Engineering an antibody Fv against a Sel1 repeat protein

A surface that mixes aromatic and aliphatic side chains with amides and charges poses a double problem: a binder must cover the nonpolar groups without stripping water from polar groups it cannot pair. This largely helical site on a Sel1 repeat family protein from Planktomarina was such a surface. All structures and binding effects described here were computed rather than measured.

Target sequence: MKQLMTLCVLALFGSSVSAQSYETAQDAFDARAWEAAAKLARAEAIKGNANSQGLLGQLYHFGQGGLPKSSELAVIWYSVSMANGNTAIEGLYNGAAFVFNEEELKGIEAKATTCLSSQYEKCD

Starting Fv: VH: EVQLVESGGGLVQPGRSLRLSCTASGFTFEKYAMSWVRQAPGKGLEWVAEIYPKFNSYHTEYAESVKGRFTISRDDSKSIVYLQMNSLRTEDTALYYCTRSTYYGSTSSHPYGQGMDVWGKGTTVTVSS VL: DIQMTQSPSSVSASVGDRVTITCRASQSIKKALNWYQQKPGKAPKLLIYASSKLQSGVPSRFSGSGSGTDFTLTISSLQPEDFASYFCQQLFETPWTFGGGTKVEME

Folding the sequences together gives this model.
């Protein structure tokens, strides 16, 4: 409800670029508003939101919302998301990780560990 | 028993439309990406389109040769994948296979899928004047 | 798009022969390479996934190797049921392109 009311108000005062606003990354993602989803998912992910870390992983996995298509960044964010309790995305992790050999995957997992220990400041 | 059964093929004139259906059974359909792959007579295999599960908002991808003309969709409640084919060309003449692609569910109770491990027998599309 | 170049296009062989089929990708696809067998009038059957992993129910005479751009399918001792066409497919990025195929036929 709030999202629809916000959209109507913005449309009255501005250009069409005052598009529909979303409260959460999940709402934007479900609506296929990829750029809004990427912005919200990043903001929520760096605060430790496990679900949003998984969404950010998906956006990298499929190159959505202006993000580059990257299996490496997908694996990093999926690993971080699972470490924070989001085990539902194990299938997504496997779908991104299978292209890497064991040595590559160990290196990527080390980056995920650094992402976690840096409180999400060093995730690339 | 895991099965994929395609239907909806036929003979049509260039510029017309067809809708293919693929009915799935015997597996957790909603956890798999699903694809269409085609094979022209005497030719190799060409991937056409893929649709991902609901958790990826049913993300779709297309071969360049069919972008803007073909639409893949799915109905998880009926375990059906569709391929809407518009503006058909003679080059679209092929046997169209439905395939089960990557598994995105839990691996604790199911091995994850790695490409196209189940194929239907296909449905023939012939585009000719 | 990632092009998959498969060779040879055909090979004549006898039962018991060792058969080797190769695929080359136009760029690194790491290990994201599958092998399929297709008999006349039938759908393809998955043999090998992730370059070297044998699909359940596939005989151990089939093996795959390679990473990056160069990949090989080997049949160590050809059996009568192995006369078929073989296709590689990359699963690194869409479109999921296939190689042109290799027909293995009786000498």
């Amino acid at each position: 409800m709030k999202q629809l009311m916000t959209l109507c108000v913005l449309a009255l005062f501005g250009s069409s670029v005052s598009a529909q606003s979303y409260e959460t990354a999940q709402d934007a993602f479900d609506a296929r508003a990829w750029e809004a989803a990427a912005k919200l998912a990043r903001a929520e992910a760096i605060k430790g939101n496990a679900n949003s870390q998984g969404l950010l992983g998906q956006l990298y996995h499929f190159g959505q919302g202006g993000l580059p298509k990257s299996s490496e960044l997908a694996v990093i964010w999926y690993s971080v998301s699972m470490a924070n309790g989001n085990t539902a995305i194990e299938g997504l992790y496997n779908g991104a990780a299978f292209v890497f050999n064991e040595e590559e995957l160990k290196g990527i997992e080390a980056k995920a560990t650094t992402c976690l220990s840096s409180q999400y400041e060093k995730c690339d | 028993e895991v099965q994929l059964v395609e239907s909806g093929g036929g003979l049509v004139q260039p510029g017309r439309s067809l809708r293919l259906s693929c009915t799935a059974s015997g597996f957790t359909f909603e956890k798999y990406a699903m694809s269409w792959v085609r094979q022209a007579p005497g030719k190799g295999l060409e991937w056409v389109a893929e649709i991902y599960p609901k958790f990826n908002s049913y993300h779709t991808e297309y071969a360049e040769s069919v972008k803007g003309r073909f639409t893949i969709s799915r109905d998880d409640s009926k375990s059906i994948v569709y391929l809407q084919m518009n503006s058909l060309r003679t080059e679209d003449t092929a046997l169209y296979y439905c395939t089960r692609s990557t598994y995105y569910g839990s691996t604790s109770s199911h091995p994850y899928g790695q490409g196209m491990d189940v194929w239907g027998k296909g449905t023939t599309v012939t585009v000719s004047s | 798009d990632i092009q998959m170049t498969q060779s040879p296009s055909s090979v004549s062989a006898s039962v018991g022969d060792r058969v080797t089929i190769t695929c080359r990708a136009s760029q690194s696809i790491k290990k994201a390479l599958n092998w399929y067998q297709q008999k006349p009038g039938k759908a393809p059957k998955l043999l090998i996934y992730a370059s070297s992993k044998l699909q359940s129910g596939v005989p151990s005479r089939f093996s795959g190797s390679g990473s990056g751009t160069d990949f090989t399918l080997t049949i160590s001792s050809l059996q009568p049921e192995d006369f078929a066409s073989y296709f590689c497919q990359q699963l690194f990025e869409t479109p999921w392109t296939f190689g042109g195929g290799t027909k293995v036929e009786m000498e």

Binder residues are marked HC (heavy chain) or LC (light chain) and numbered sequentially along each chain, without an antibody numbering scheme. Each mutant was built on and compared with the reference, the best design up to that point.

Mutant HC Y104L, in CDR-H3, was predicted to preserve affinity. Leucine lay against target L92 as tyrosine had, suggesting that this contact did not require an aromatic ring. The starting design remained the reference.

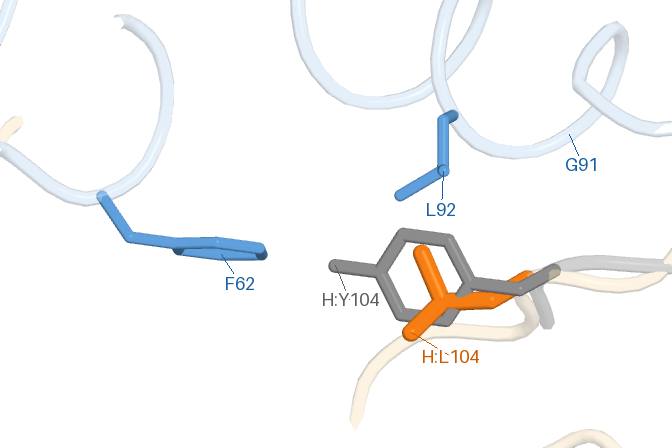
HC Y104L near target F62, G91 and L92, with the old side chain gray, the new one orange and target residues blue. Each close-up shows one of several predicted models, with close polar atoms joined by dashes; the description keeps to bonds found in a majority of the models.

For LC E93D, in CDR-L3, predicted affinity improved. Glutamate had only grazed target K69, whereas aspartate packed against it and formed a salt bridge. Since the charge was unchanged, the shorter side chain probably placed its carboxylate better. This mutant became the reference.

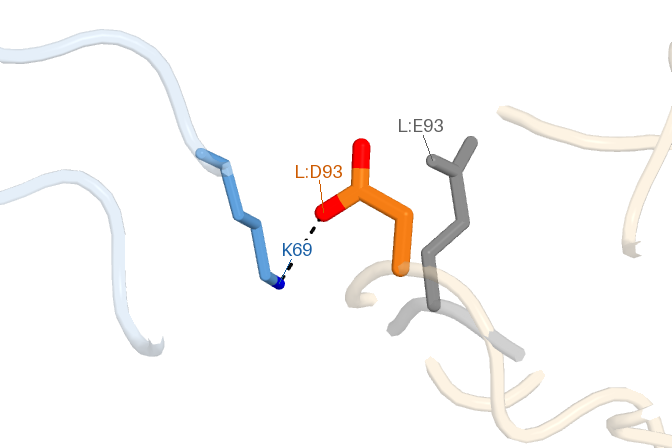
LC E93D beside target K69.

When HC S57Y was introduced into CDR-H2, modelled binding weakened greatly. Serine had rested against target F29 and hydrogen-bonded to its backbone, while its own backbone bonded to target R32. The mutant could not be placed reliably on the target, perhaps because tyrosine was too large for so close an approach. Serine was retained.

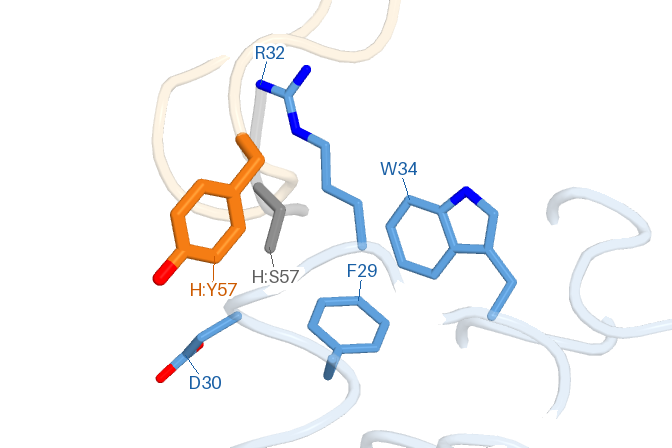
HC S57Y with target F29, D30, R32 and W34.

With LC K30R, in CDR-L1, the binder ranked alongside the reference in predicted binding. Arginine kept the packing against target V99 and F100 and made a salt bridge to target E104, which lysine had made in the starting model but not in the reference. This brought no clear advantage, and the reference stood.

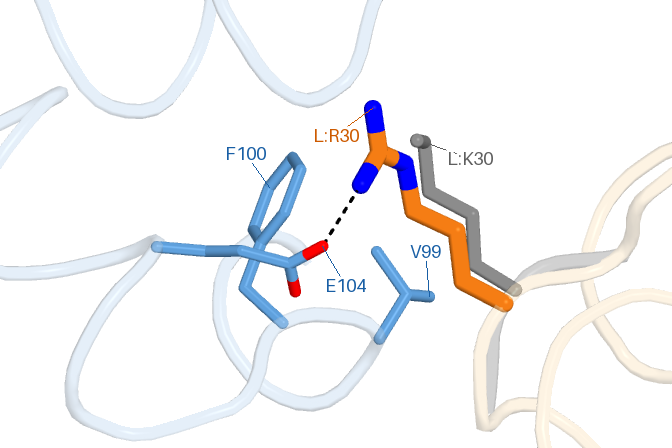
LC K30R with target V99, F100 and E104.

HC Y52K, in CDR-H2, was expected to make binding neither stronger nor weaker. Lysine still lay against target F62, its methylene groups presumably standing in for the ring. Tyrosine was kept.

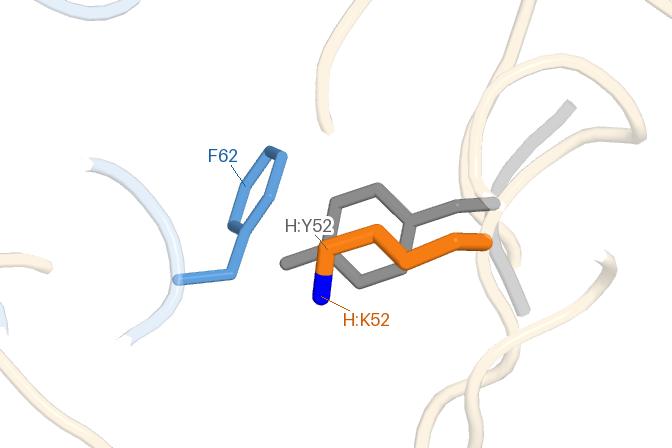
HC Y52K beside target F62.

The double mutant HC Y103R and LC L91K, in CDR-H3 and CDR-L3, was predicted to lower affinity sharply. The original residues had only brushed target G91 and F98, respectively, and neither replacement held a steady contact. HC Y112 also lost target N94, and LC K31 lost its contact with target N101 and its backbone hydrogen bond to target V99. Added positive charge may have disturbed the loops, but neither mutation could be blamed individually. Both were discarded.

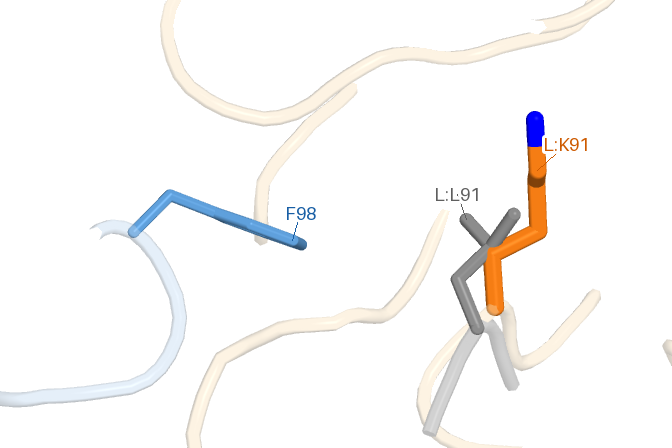
LC L91K beside target F98.

For HC S106R with LC F92E, also in CDR-H3 and CDR-L3, computed affinity was severely compromised. The original residues had lightly touched target E90 and K69, respectively, so the new charges looked complementary. Yet no dependable binding geometry emerged, leaving no contacts to explain the loss. Neither mutation was kept.

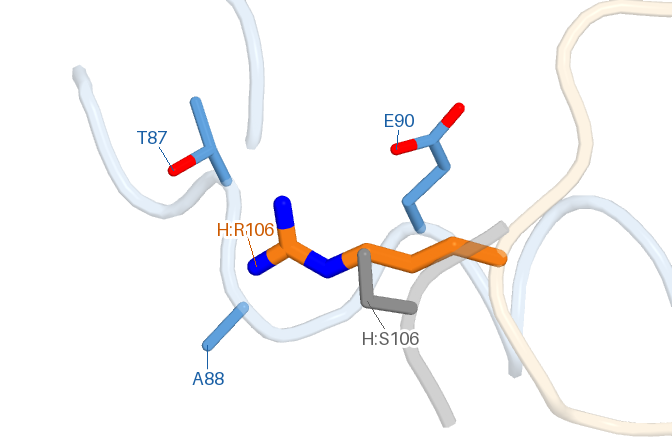
HC S106R with target T87, A88 and E90.

When HC Q114F was introduced into CDR-H3, predicted binding stayed about the same. Both side chains packed against target F98, and pairing two aromatic rings apparently added little. Glutamine remained.

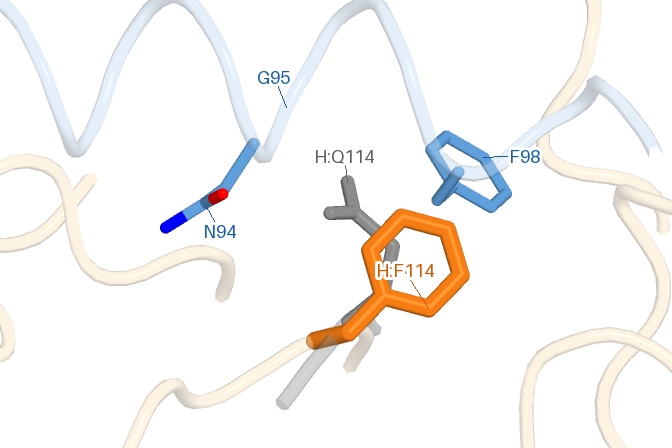
HC Q114F with target N94, G95 and F98.

With HC Y52E and HC Y104N, the binder ranked far below the reference in predicted binding. The tyrosines had covered target F62 and L92, and without them the model found no convincing complex. Each had been replaceable singly by a side chain with substantial hydrocarbon surface, so these shorter polar groups may have offered too little of it. Their separate effects were unresolved, and both were dropped.

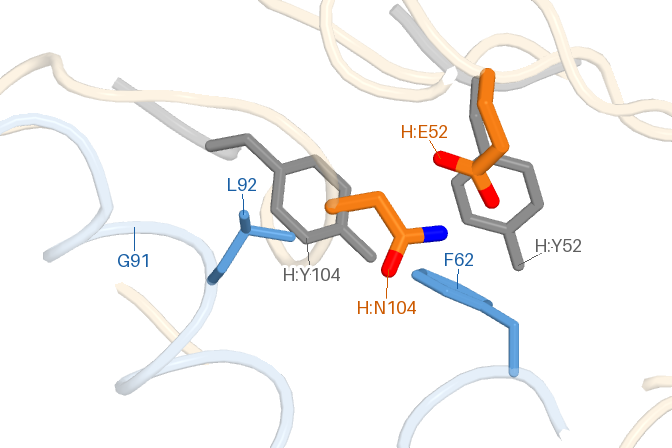
HC Y104N and HC Y52E, laid onto the earlier design's pose, with target F62, G91 and L92.

HC F55L, in CDR-H2, together with LC K30R was expected to make binding stronger. Leucine kept the packing against target L92 and gained a backbone hydrogen bond to target Q58. Arginine again bridged to target E104, and LC L91 settled against target F98. Because LC K30R alone had been neutral, the gain plausibly involved the smaller leucine letting its backbone approach the target, although HC F55L was never tested alone. Both mutations entered the reference.

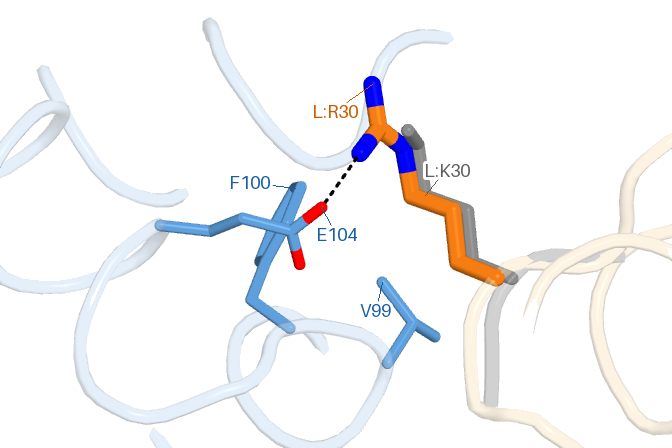
LC K30R with target V99, F100 and E104.

Mutant HC N56S, in CDR-H2, was predicted to enhance affinity. Serine preserved the hydrogen bond to target Q58, while LC K31 lost its contacts with target V99 and N101. The contacts therefore did not explain the gain, though a smaller residue may have made the same bond with less crowding. This mutant became the reference.

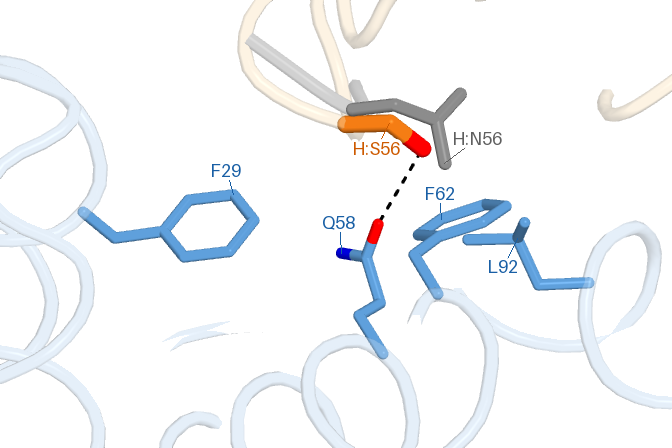
HC N56S with target F29, Q58, F62 and L92.

For HC Q114T, computed affinity was essentially unaltered. Threonine gave up the contact with target F98, while HC Y112 gained a hydrogen bond to target N94. The glutamine's packing seemed either dispensable or offset, and the reference was unchanged.

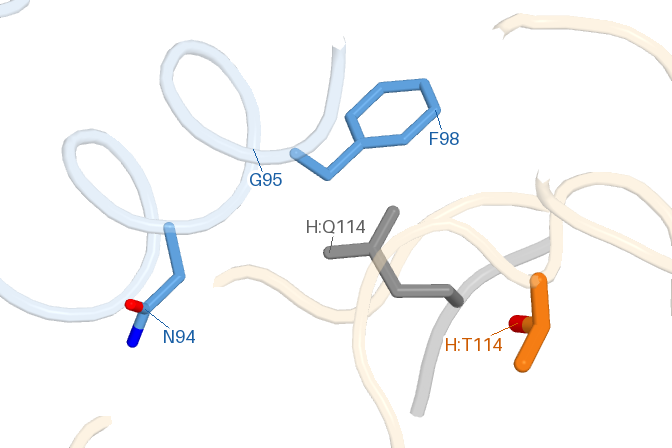
HC Q114T with target N94, G95 and F98.

When HC S56F and HC Q114V were introduced together, modelled binding weakened greatly. Phenylalanine traded the serine's hydrogen bond for packing against target Q58, H61, F62 and L92, and valine lost target F98. Nearby, HC L55, HC S57 and HC Y58 lost their hydrogen bonds to target Q58, F29 and R32, respectively. The ring may have wedged CDR-H2 out of position, although its effect was not isolated. The pair was rejected.

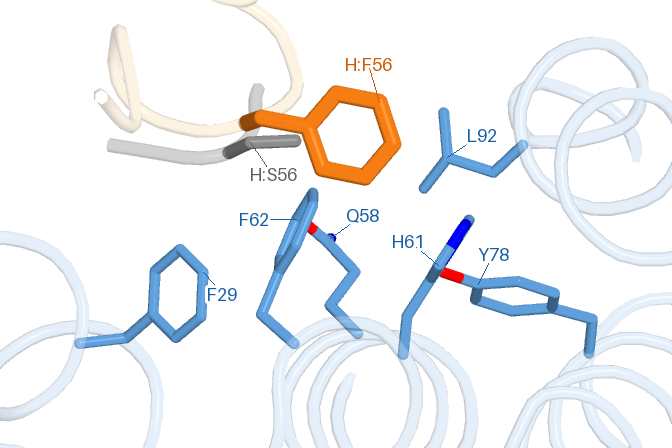
HC S56F with target F29, Q58, H61, F62, Y78 and L92.

With HC L55T, the binder fell far below the reference in predicted binding. The backbone hydrogen bond to target Q58 survived, but the packing against target L92 disappeared. Phenylalanine and leucine had both supplied that contact, suggesting that threonine was too short and polar for it. Leucine stayed.

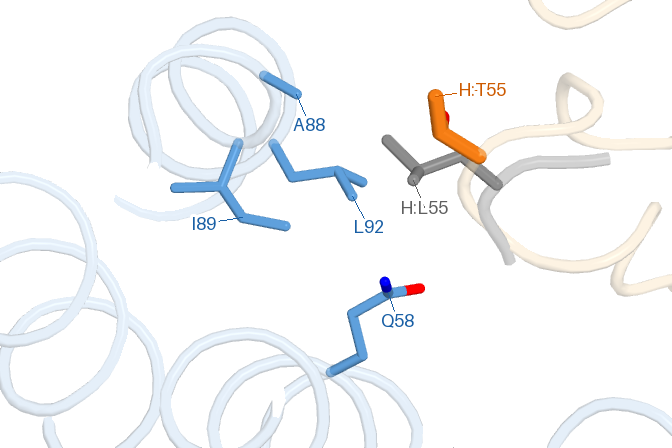
HC L55T with target Q58, A88, I89 and L92.

HC L55A with HC S56I was expected to make binding much weaker. Alanine no longer reached target L92, and neither position kept its hydrogen bond to target Q58. Isoleucine lay against target F62 and L92, but HC S57 lost its bond to the backbone of target F29. New nonpolar contact apparently could not make up for these combined losses, and neither mutation was retained.

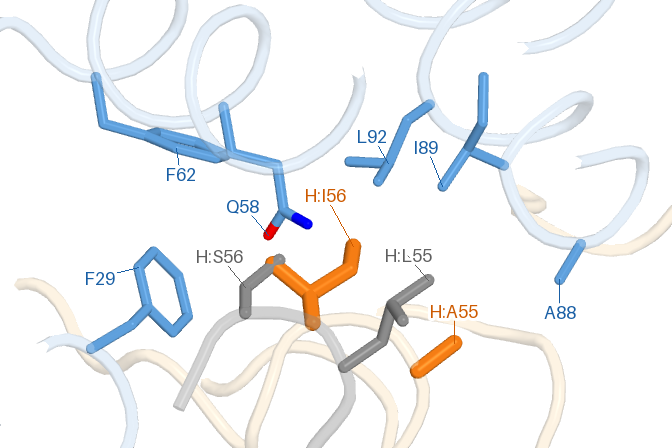
HC S56I and HC L55A with target F29, Q58, F62, A88, I89 and L92.

Mutant HC S106G was predicted to preserve affinity. Serine had skimmed target E90, and glycine skimmed target E90 and G91, consistent with a peripheral position where the hydroxyl contributed little. Serine was kept.

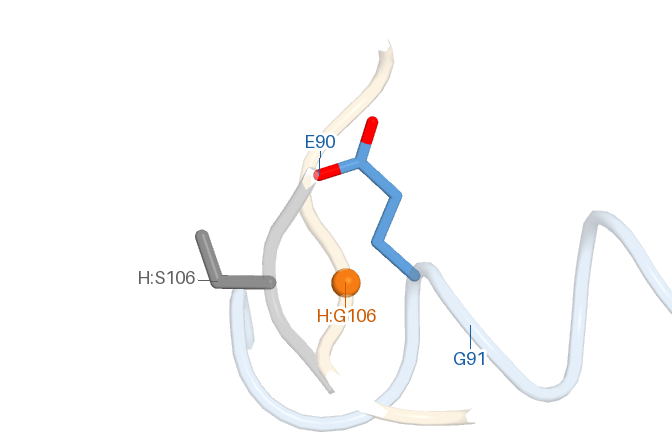
HC S106G with target E90 and G91.

The best design overall carried HC F55L, HC N56S, LC K30R and LC E93D. Its predicted binding was far better than that of the starting Fv, and its interface was modelled with confidence.

Final Fv: VH: EVQLVESGGGLVQPGRSLRLSCTASGFTFEKYAMSWVRQAPGKGLEWVAEIYPKLSSYHTEYAESVKGRFTISRDDSKSIVYLQMNSLRTEDTALYYCTRSTYYGSTSSHPYGQGMDVWGKGTTVTVSS VL: DIQMTQSPSSVSASVGDRVTITCRASQSIRKALNWYQQKPGKAPKLLIYASSKLQSGVPSRFSGSGSGTDFTLTISSLQPEDFASYFCQQLFDTPWTFGGGTKVEME

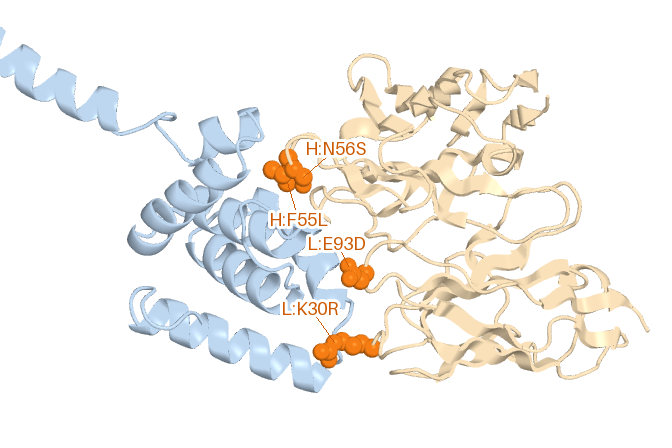
The final complex, with the target pale blue, the binder pale orange and side chains that differ from the start as orange spheres.

Taken together, the predictions favored a closely fitted CDR-H2: leucine at HC 55 to cover target L92 while its backbone bonded to target Q58, a small hydrogen-bonding residue at HC 56 for the same glutamine, and serine at HC 57 against target F29 and R32. Side chains with ample hydrocarbon surface, not necessarily aromatic, suited HC 52 and HC 104 over target F62 and L92, while HC 114 tolerated varied single replacements. In the light chain, the predictions favored aspartate at LC 93 for target K69, and accepted either long basic residue at LC 30, lying across target V99 and F100 toward E104. They argued against bulky residues at HC 56 or HC 57, short ones at HC 55, and the paired mutations that put charges into CDR-H3 and CDR-L3, even where an opposite charge lay nearby.